# Side-chain replacements in a minibinder for 6-carboxy-5,6,7,8-tetrahydropterin synthase

Target, 6-carboxy-5,6,7,8-tetrahydropterin synthase: MKDRRIDTTKIFTFDSAHKLNDYDGDCKYLHGHTYKLEVTVRGRRDSCGMVIDFKDLKAIVKEEIISELDHRYLNDIFSFNPTCENMVEWIFEKLDSRLSKGESSLQKIVLWETPTSYATLEREEYDAS

Starting minibinder: NQEELEENQTSLGVFRRFYRKAIADGEDNEKQLAFLEDSIRLFKRLVRRLQGGPDEEDDDNFQ

Computed backbone of the complex, before any changes:
């Protein structure tokens, strides 16, 4: 079997609410979303044939992202406007140090705000300056 | 329109799940519970209006 780099992906969901910056005041601009988060790690297979143990990936993402965002009002958490685009970069940054170790690295984050709308950030773009 | 209805139905579902978790966890912060209840009432009214309902009547079914 050739020593290829393989992308492995695990998908998570969480419920959060936010208010976007049109009007201040009452709840009529409040939105709740069930987000779908796709986390992709790229690497070569270890001696057990895995890029990353999915149990470890699950634990890291739950600790760093889900526990922070699920059932939360995002405007109380973030100092930036919680758009899908801003959130996907924040998620990448939070996960990078935990998932980019040794022979594997965080390759891509996809965050779905609705069933039809998502933002993507990839390693190449994240590393660009 | 249909997209607006779906968005408000999603929001209603999210806030109901927030409320169910708060109750299950024994939340006793009255301000937080009132916020969740008010949000649920709001999204119920918006959904009812978008479905062609003539009147807004609140109920206290938050779950």
């Amino acid at each position: 079997m050739k020593d290829r780099r393989i992308d492995t992906t695990k998908i998570f969901t969480f419920d959060s609410a936010h208010k976007l910056n049109d009007y201040d005041g009452d709840c009529k601009y409040l939105h709740g979303h069930t987000y779908k988060l796709e986390v992709t790690v790229r690497g070569r297979r270890d001696s057990c044939g895995m890029v990353i143990d999915f149990k470890d990936l699950k634990a890291i993402v739950k600790e760093e992202i889900i526990s922070e965002l699920d059932h939360r009002y995002l405007n109380d958490i973030f100092s930036f406007n919680p758009t899908c685009e801003n959130m996907v970069e924040w998620i990448f940054e939070k996960l990078d140090s935990r998932l980019s170790k040794g022979e594997s690295s965080l390759q891509k984050i996809v965050l779905w705000e609705t069933p039809t709308s998502y933002a993507t950030l990839e390693r190449e773009e994240y590393d660009a300056s | 329109n249909q997209e607006e209805l779906e968005e408000n139905q999603t929001s209603l579902g999210v806030f109901r799940r927030f409320y169910r978790k708060a109750i299950a966890d024994g939340e006793d912060n009255e301000k937080q519970l009132a916020f969740l209840e008010d949000s649920i009432r709001l999204f119920k009214r918006l959904v009812r209006r978008l479905q062609g309902g003539p009147d807004e009547e609140d109920d206290d079914n938050f779950q």

All structures, and all verdicts on whether a change strengthens, weakens or maintains binding, come from computation rather than measurement.

## Variant 1

Changing Ser11 to Gln in the binder's first helix is predicted to impair binding. Serine hydrogen-bonds to the backbone of target Gly32, whereas the glutamine variant cannot be placed reliably. The longer side chain probably overshoots a backbone that a short hydroxyl reaches comfortably. Ser11 stays.

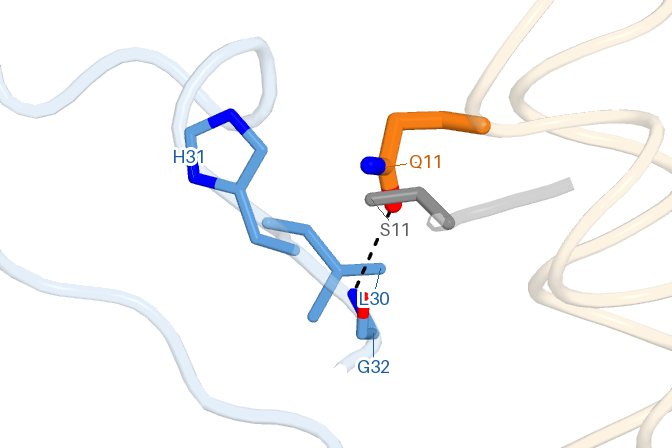
Ser11 to Gln near target Leu30, His31 and Gly32, with the old side chain gray, the new one orange and target residues blue. The close-ups each come from a single predicted structure, whose polar contacts are dashed; the text follows the consensus of the predictions, so the two can differ.

## Variant 2

Phe18 to Leu, also in the first helix, scores above the starting design. The ring lies against target Asp15, Ser16, Ala17 and His71. Leucine keeps the His71 contact, and binder Val14 now reaches target Ser16. A smaller aliphatic group may let the helix settle more closely. This becomes the best design so far.

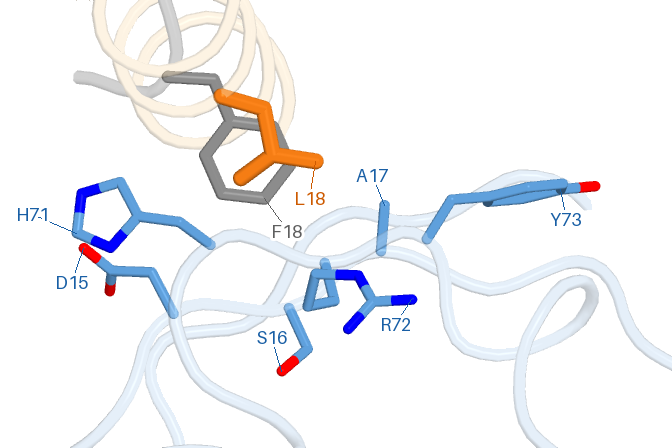
Phe18 to Leu among target Asp15 through Ala17 and His71 through Tyr73.

## Variant 3

Phe15 to Ile is strongly disfavored by the calculation. From the first helix, phenylalanine spans target Ala17 and Leu30, but isoleucine reaches only Leu30. Binder Phe35 also loses target Tyr73, although binder Leu42 picks up target Tyr29. The branched side chain seems too short to bridge this nonpolar patch, and Phe15 is retained.

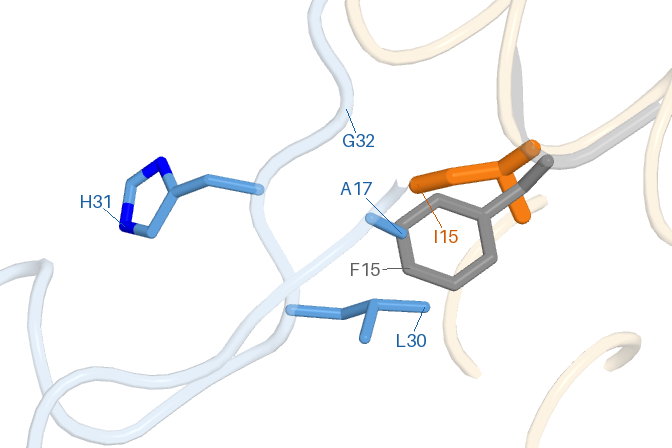
Phe15 to Ile beside target Ala17, Leu30, His31 and Gly32.

## Variant 4

In the second helix, Gln32 to Tyr is predicted to improve binding. Glutamine only grazes target Asp76, while tyrosine rests against target Tyr73. Covering some of that aromatic surface may help, though this comparison does not establish that the contact is needed. Tyr32 joins Leu18 in the best design so far.

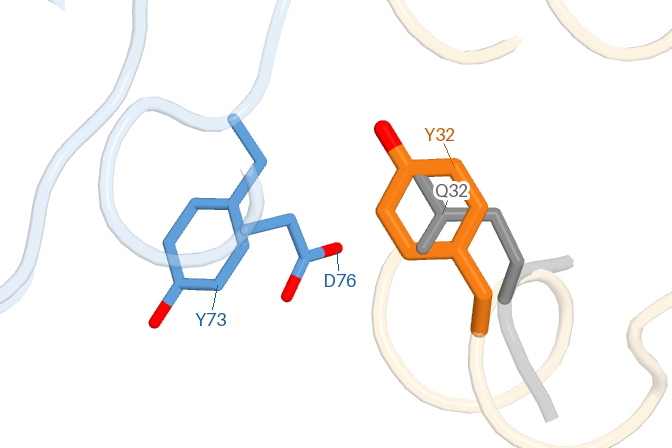
Gln32 to Tyr with target Tyr73 and Asp76.

## Variant 5

Phe43 to Met, in the second helix, ranks lower than the best design so far. Both side chains touch target Leu30, but binder Arg17 loses its close packing with target Asp15, and binder Leu18 loses contact with target Tyr73. A rigid ring may brace the interface better than a flexible chain. Phe43 remains.

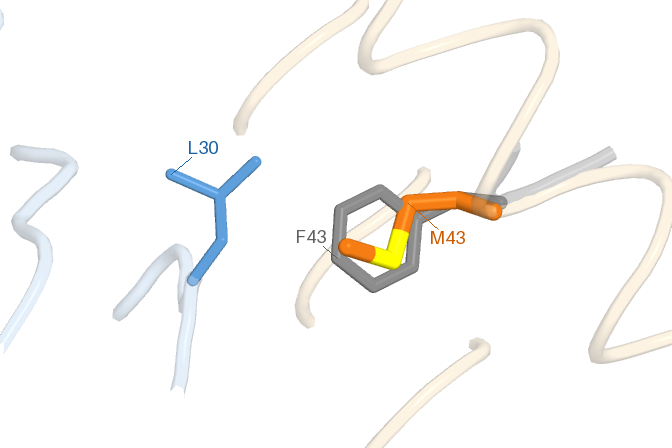
Phe43 to Met next to target Leu30.

## Variant 6

Phe15 to Leu is predicted to be harmful and is dropped. Like isoleucine, leucine holds target Leu30 but misses Ala17. Binder Val14, Arg17 and Leu18 also lose packing against target Ser16, Asp15 and Arg72, respectively. Gains elsewhere, including a hydrogen bond from binder Glu3 to target Thr116, do not compensate. Hydrophobicity without the ring's reach appears insufficient.

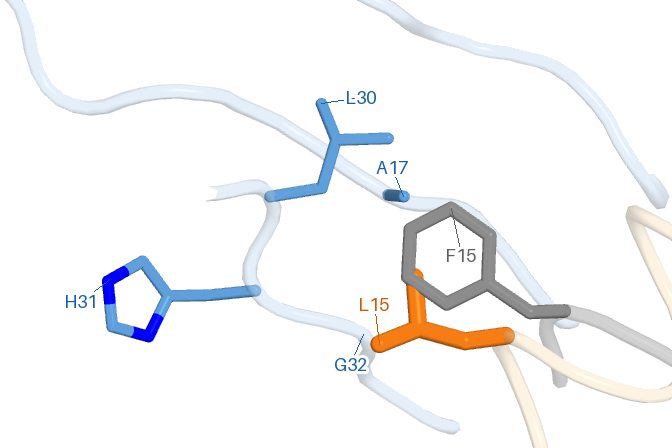
Phe15 to Leu beside target Ala17, Leu30, His31 and Gly32.

## Variant 7

Together, Tyr32 to Arg and Phe35 to Tyr score far below the best design so far. Beforehand, both second-helix rings meet target Tyr73, and binder Phe35 also meets target Leu30. Afterward, the binder's position is uncertain. Either the new charge or the added hydroxyl could be responsible, and neither replacement is kept.

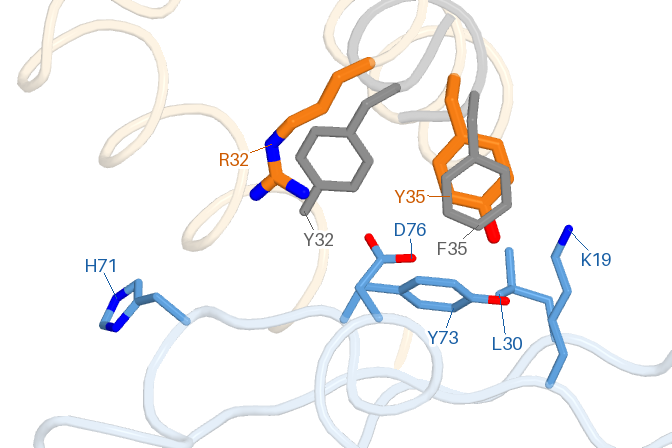
Tyr32 to Arg and Phe35 to Tyr near target Leu30, Tyr73 and Asp76.

## Variant 8

Phe15 to Met with Arg17 to Pro is predicted to impair binding severely and is discarded. The original residues supply the ring across target Ala17 and Leu30 and a salt bridge to target Asp15. No dependable complex emerges for the variant. Proline both removes the charge and tends to break helices, but its effect cannot be separated from methionine's.

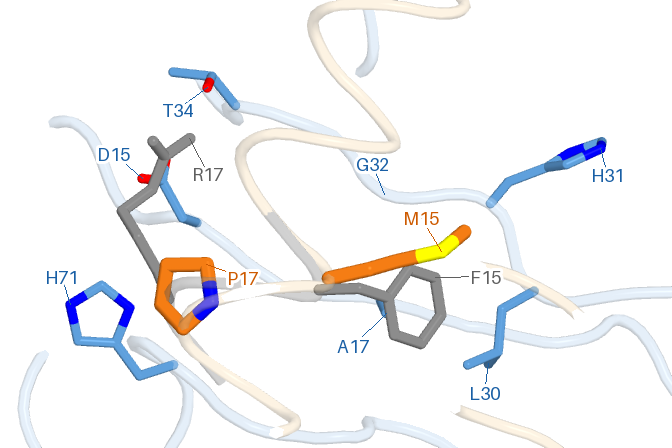
Phe15 to Met and Arg17 to Pro near target Asp15, Ala17 and Leu30.

## Variant 9

The calculation heavily disfavors Lys21 to Leu. Lysine extends from the first helix to lie against target His71, and with leucine the model finds no convincing bound arrangement. Lysine's length, flexibility or charge may matter, but the contacts do not say which. Lys21 stays.

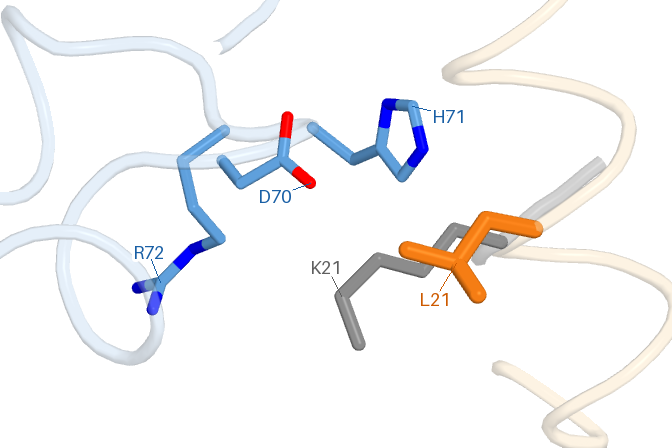
Lys21 to Leu beside target Asp70, His71 and Arg72.

## Variant 10

Val14 to His combined with Phe35 to Tyr ranks far lower and is set aside. In the first helix, valine nestles among target Asp15, Ser16, Gly32 and His33, while binder Phe35 links target Leu30 and Tyr73. The variant has no well-defined placement. Histidine may crowd valine's site, although the Tyr35 shared with variant 7 is also suspect.

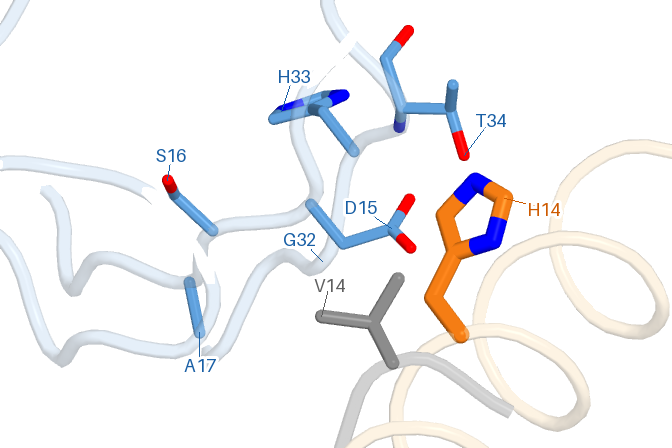
Val14 to His among target Asp15, Ser16, Gly32 and His33.

## Variant 11

Val14 to Gln plus Arg17 to His is predicted to be very harmful, and neither is adopted. How this variant would sit on the target is unresolved. Glutamine brings a longer, polar group to valine's snug site, and the short, mostly neutral histidine is unlikely to preserve arginine's salt bridge with target Asp15. Either could explain the decline.

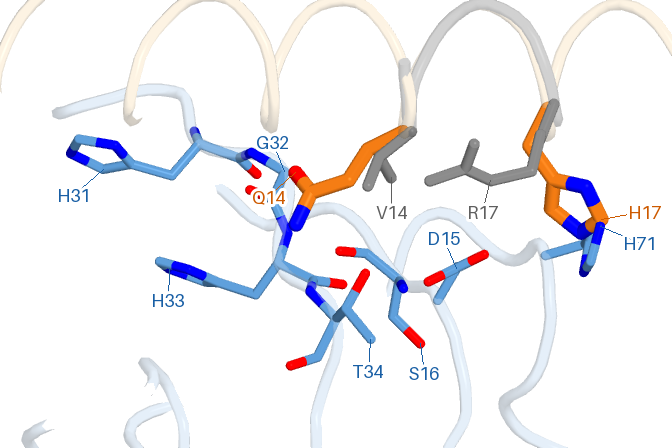
Val14 to Gln and Arg17 to His, laid onto the earlier design's pose, near target Asp15, Ser16, Gly32 and His33.

## Variant 12

Leu18 to Ile with Tyr32 to Arg scores about level with the best design so far. Leucine there contacts target His71, Arg72 and Tyr73, and isoleucine trades Tyr73 for Ala17. Arginine exchanges tyrosine's contact with target Tyr73 for a salt bridge to target Asp76. The losses and gains may balance, and the pair is not carried forward.

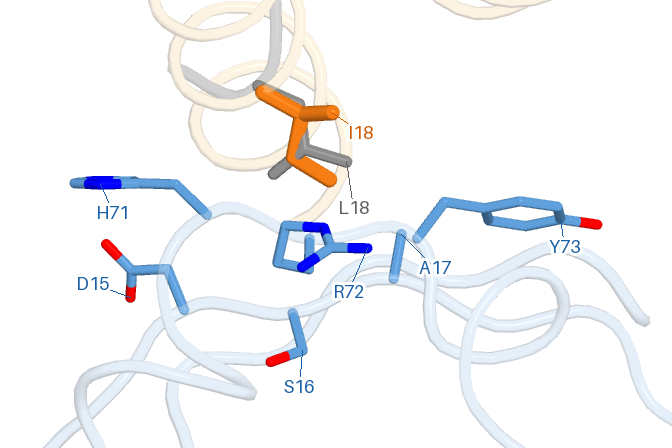
Leu18 to Ile among target Ala17, His71, Arg72 and Tyr73.

## Variant 13

Arg17 to Trp ranks far below the best design so far. Arginine both lies against target Asp15 and pairs with its charge, whereas tryptophan leaves the binding geometry in doubt. A bulky neutral ring is presumably a poor partner for the carboxylate, consistent with variants 8 and 11, which also remove this arginine. Binder Arg17 is kept.

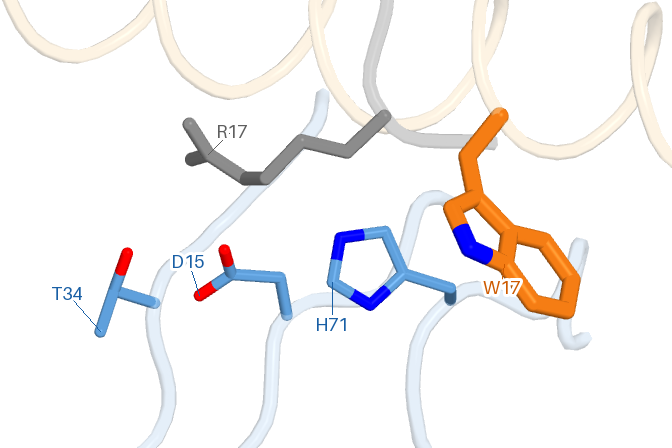
Arg17 to Trp with target Asp15, Thr34 and His71.

## Variant 14

Pro54 to Asp is predicted to be harmless, leaving the ranking about unchanged. The position lies in a binder loop, where neither residue makes lasting contact with the target, which probably explains the indifference. Pro54 remains.

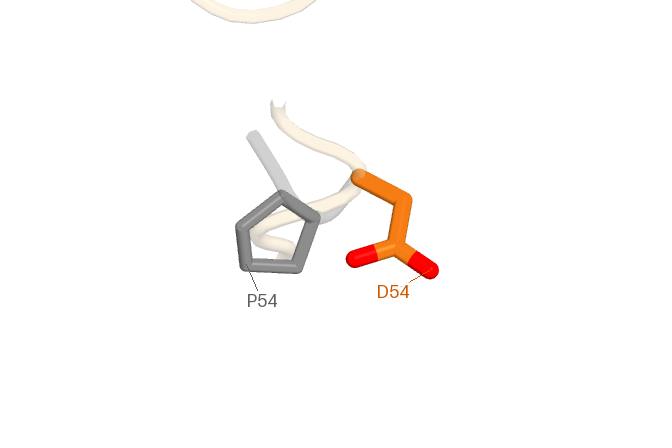
Pro54 to Asp, with no target residue close enough to be drawn.

## Variant 15

Val14 to Leu together with Leu18 to Tyr is sharply disfavored by the calculation and goes no further. Valine's fit beside target Gly32 and His33, and leucine's against target His71 through Tyr73, give way to a complex that cannot be modelled with confidence. Both replacements add bulk on the same helix face, so crowding at either site is plausible.

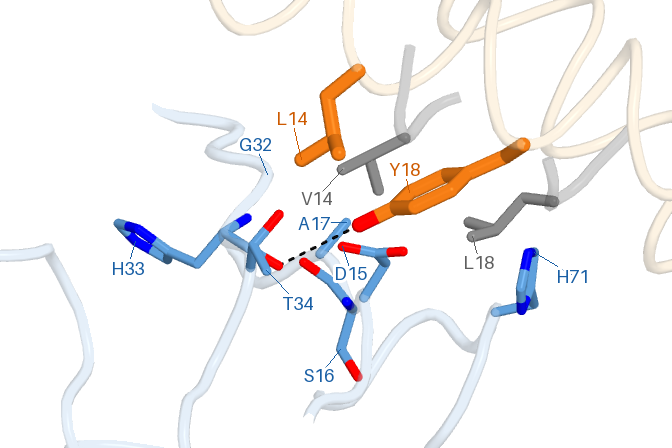
Val14 to Leu and Leu18 to Tyr near target Asp15, Ser16, Gly32, His33 and His71.

## Variant 16

On its own, Tyr32 to Arg ranks about equal to the best design so far and is not adopted. The ring's contact with target Tyr73 disappears, and arginine finds no consistent partner. Binder Leu18 shifts from target Arg72 and Tyr73 toward Asp15, while binder Arg17 gains a hydrogen bond to target Thr34. This tolerance points to Phe35 to Tyr as the likely problem in variant 7, perhaps because its hydroxyl enters a nonpolar contact.

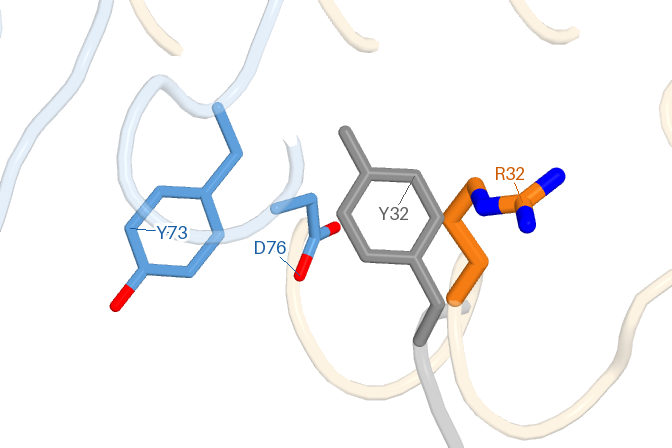
Tyr32 to Arg with target Tyr73 and Asp76.

## Variant 17

Thr10 to Val with Leu18 to Met, both in the first helix, is predicted to be helpful, and the pair is carried forward. Threonine skims target Gly32 and Thr34, and valine adds only a faint touch on His33. Methionine keeps target His71, Arg72 and Tyr73 while also reaching Ala17. Binder Tyr32 and Arg17 lose packing against target Tyr73 and Asp15, respectively, though the salt bridge survives. Methionine's flexible reach is a plausible explanation, but neither replacement is tested alone.

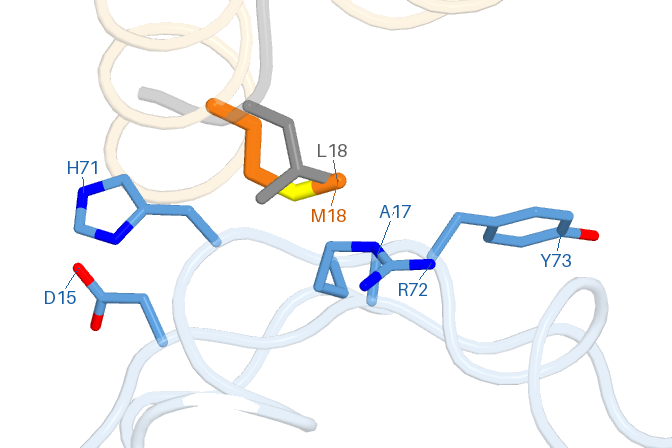
Leu18 to Met among target Ala17, His71, Arg72 and Tyr73.

## Variant 18

Met18 to Gln with Lys21 to Ser scores far below the best design so far and is rejected. Both original side chains contact target His71, with methionine also covering Ala17, Arg72 and Tyr73. The variant yields no trustworthy binding mode. Glutamine is similar to methionine in length but polar, and serine is much shorter than lysine, so either may uncover this surface.

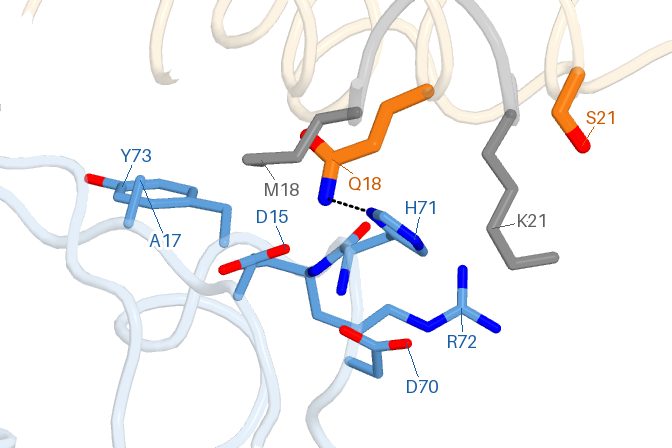
Met18 to Gln and Lys21 to Ser near target Ala17, His71, Arg72 and Tyr73.

## The resulting design

The best design overall is variant 17, which carries Thr10 to Val, Phe18 to Met and Gln32 to Tyr. It ranks far higher than the starting design, and its interface is predicted with confidence.

Final sequence: NQEELEENQVSLGVFRRMYRKAIADGEDNEKYLAFLEDSIRLFKRLVRRLQGGPDEEDDDNFQ

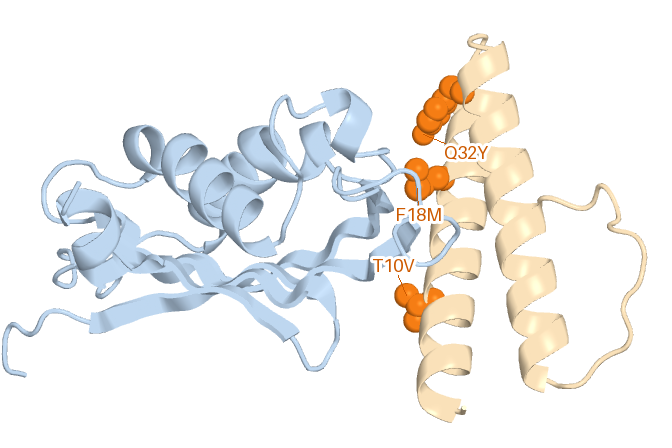
The whole final complex, with the target pale blue, the binder pale orange and side chains that differ from the start as orange spheres.

## What the target asks of a binder

The predictions favor a first helix that carries most of the interface. Binder Ser11 offers a short hydrogen-bonding group to the backbone of target Gly32, and compact Val14 fits among target Asp15, Ser16, Gly32 and His33. Binder Phe15 spans target Ala17 and Leu30, binder Arg17 pairs with target Asp15, and binder Lys21 lies along target His71. Position 18 does best with a nonaromatic hydrophobic side chain facing target His71 through Tyr73, with methionine, accompanied by Val10, ranking highest.

On the second helix, the calculation prefers phenylalanine at positions 35 and 43, both against target Leu30. Position 32 accepts tyrosine or arginine about equally, and loop position 54 tolerates aspartate.

The predictions argue against aliphatic substitutes for binder Phe15 or Phe43, a longer side chain at position 11, and the loss of binder Arg17 or Lys21. With less certainty, since the evidence comes from paired replacements, they also discourage extra bulk at position 14, polar groups at position 18 and a hydroxyl on the ring at position 35.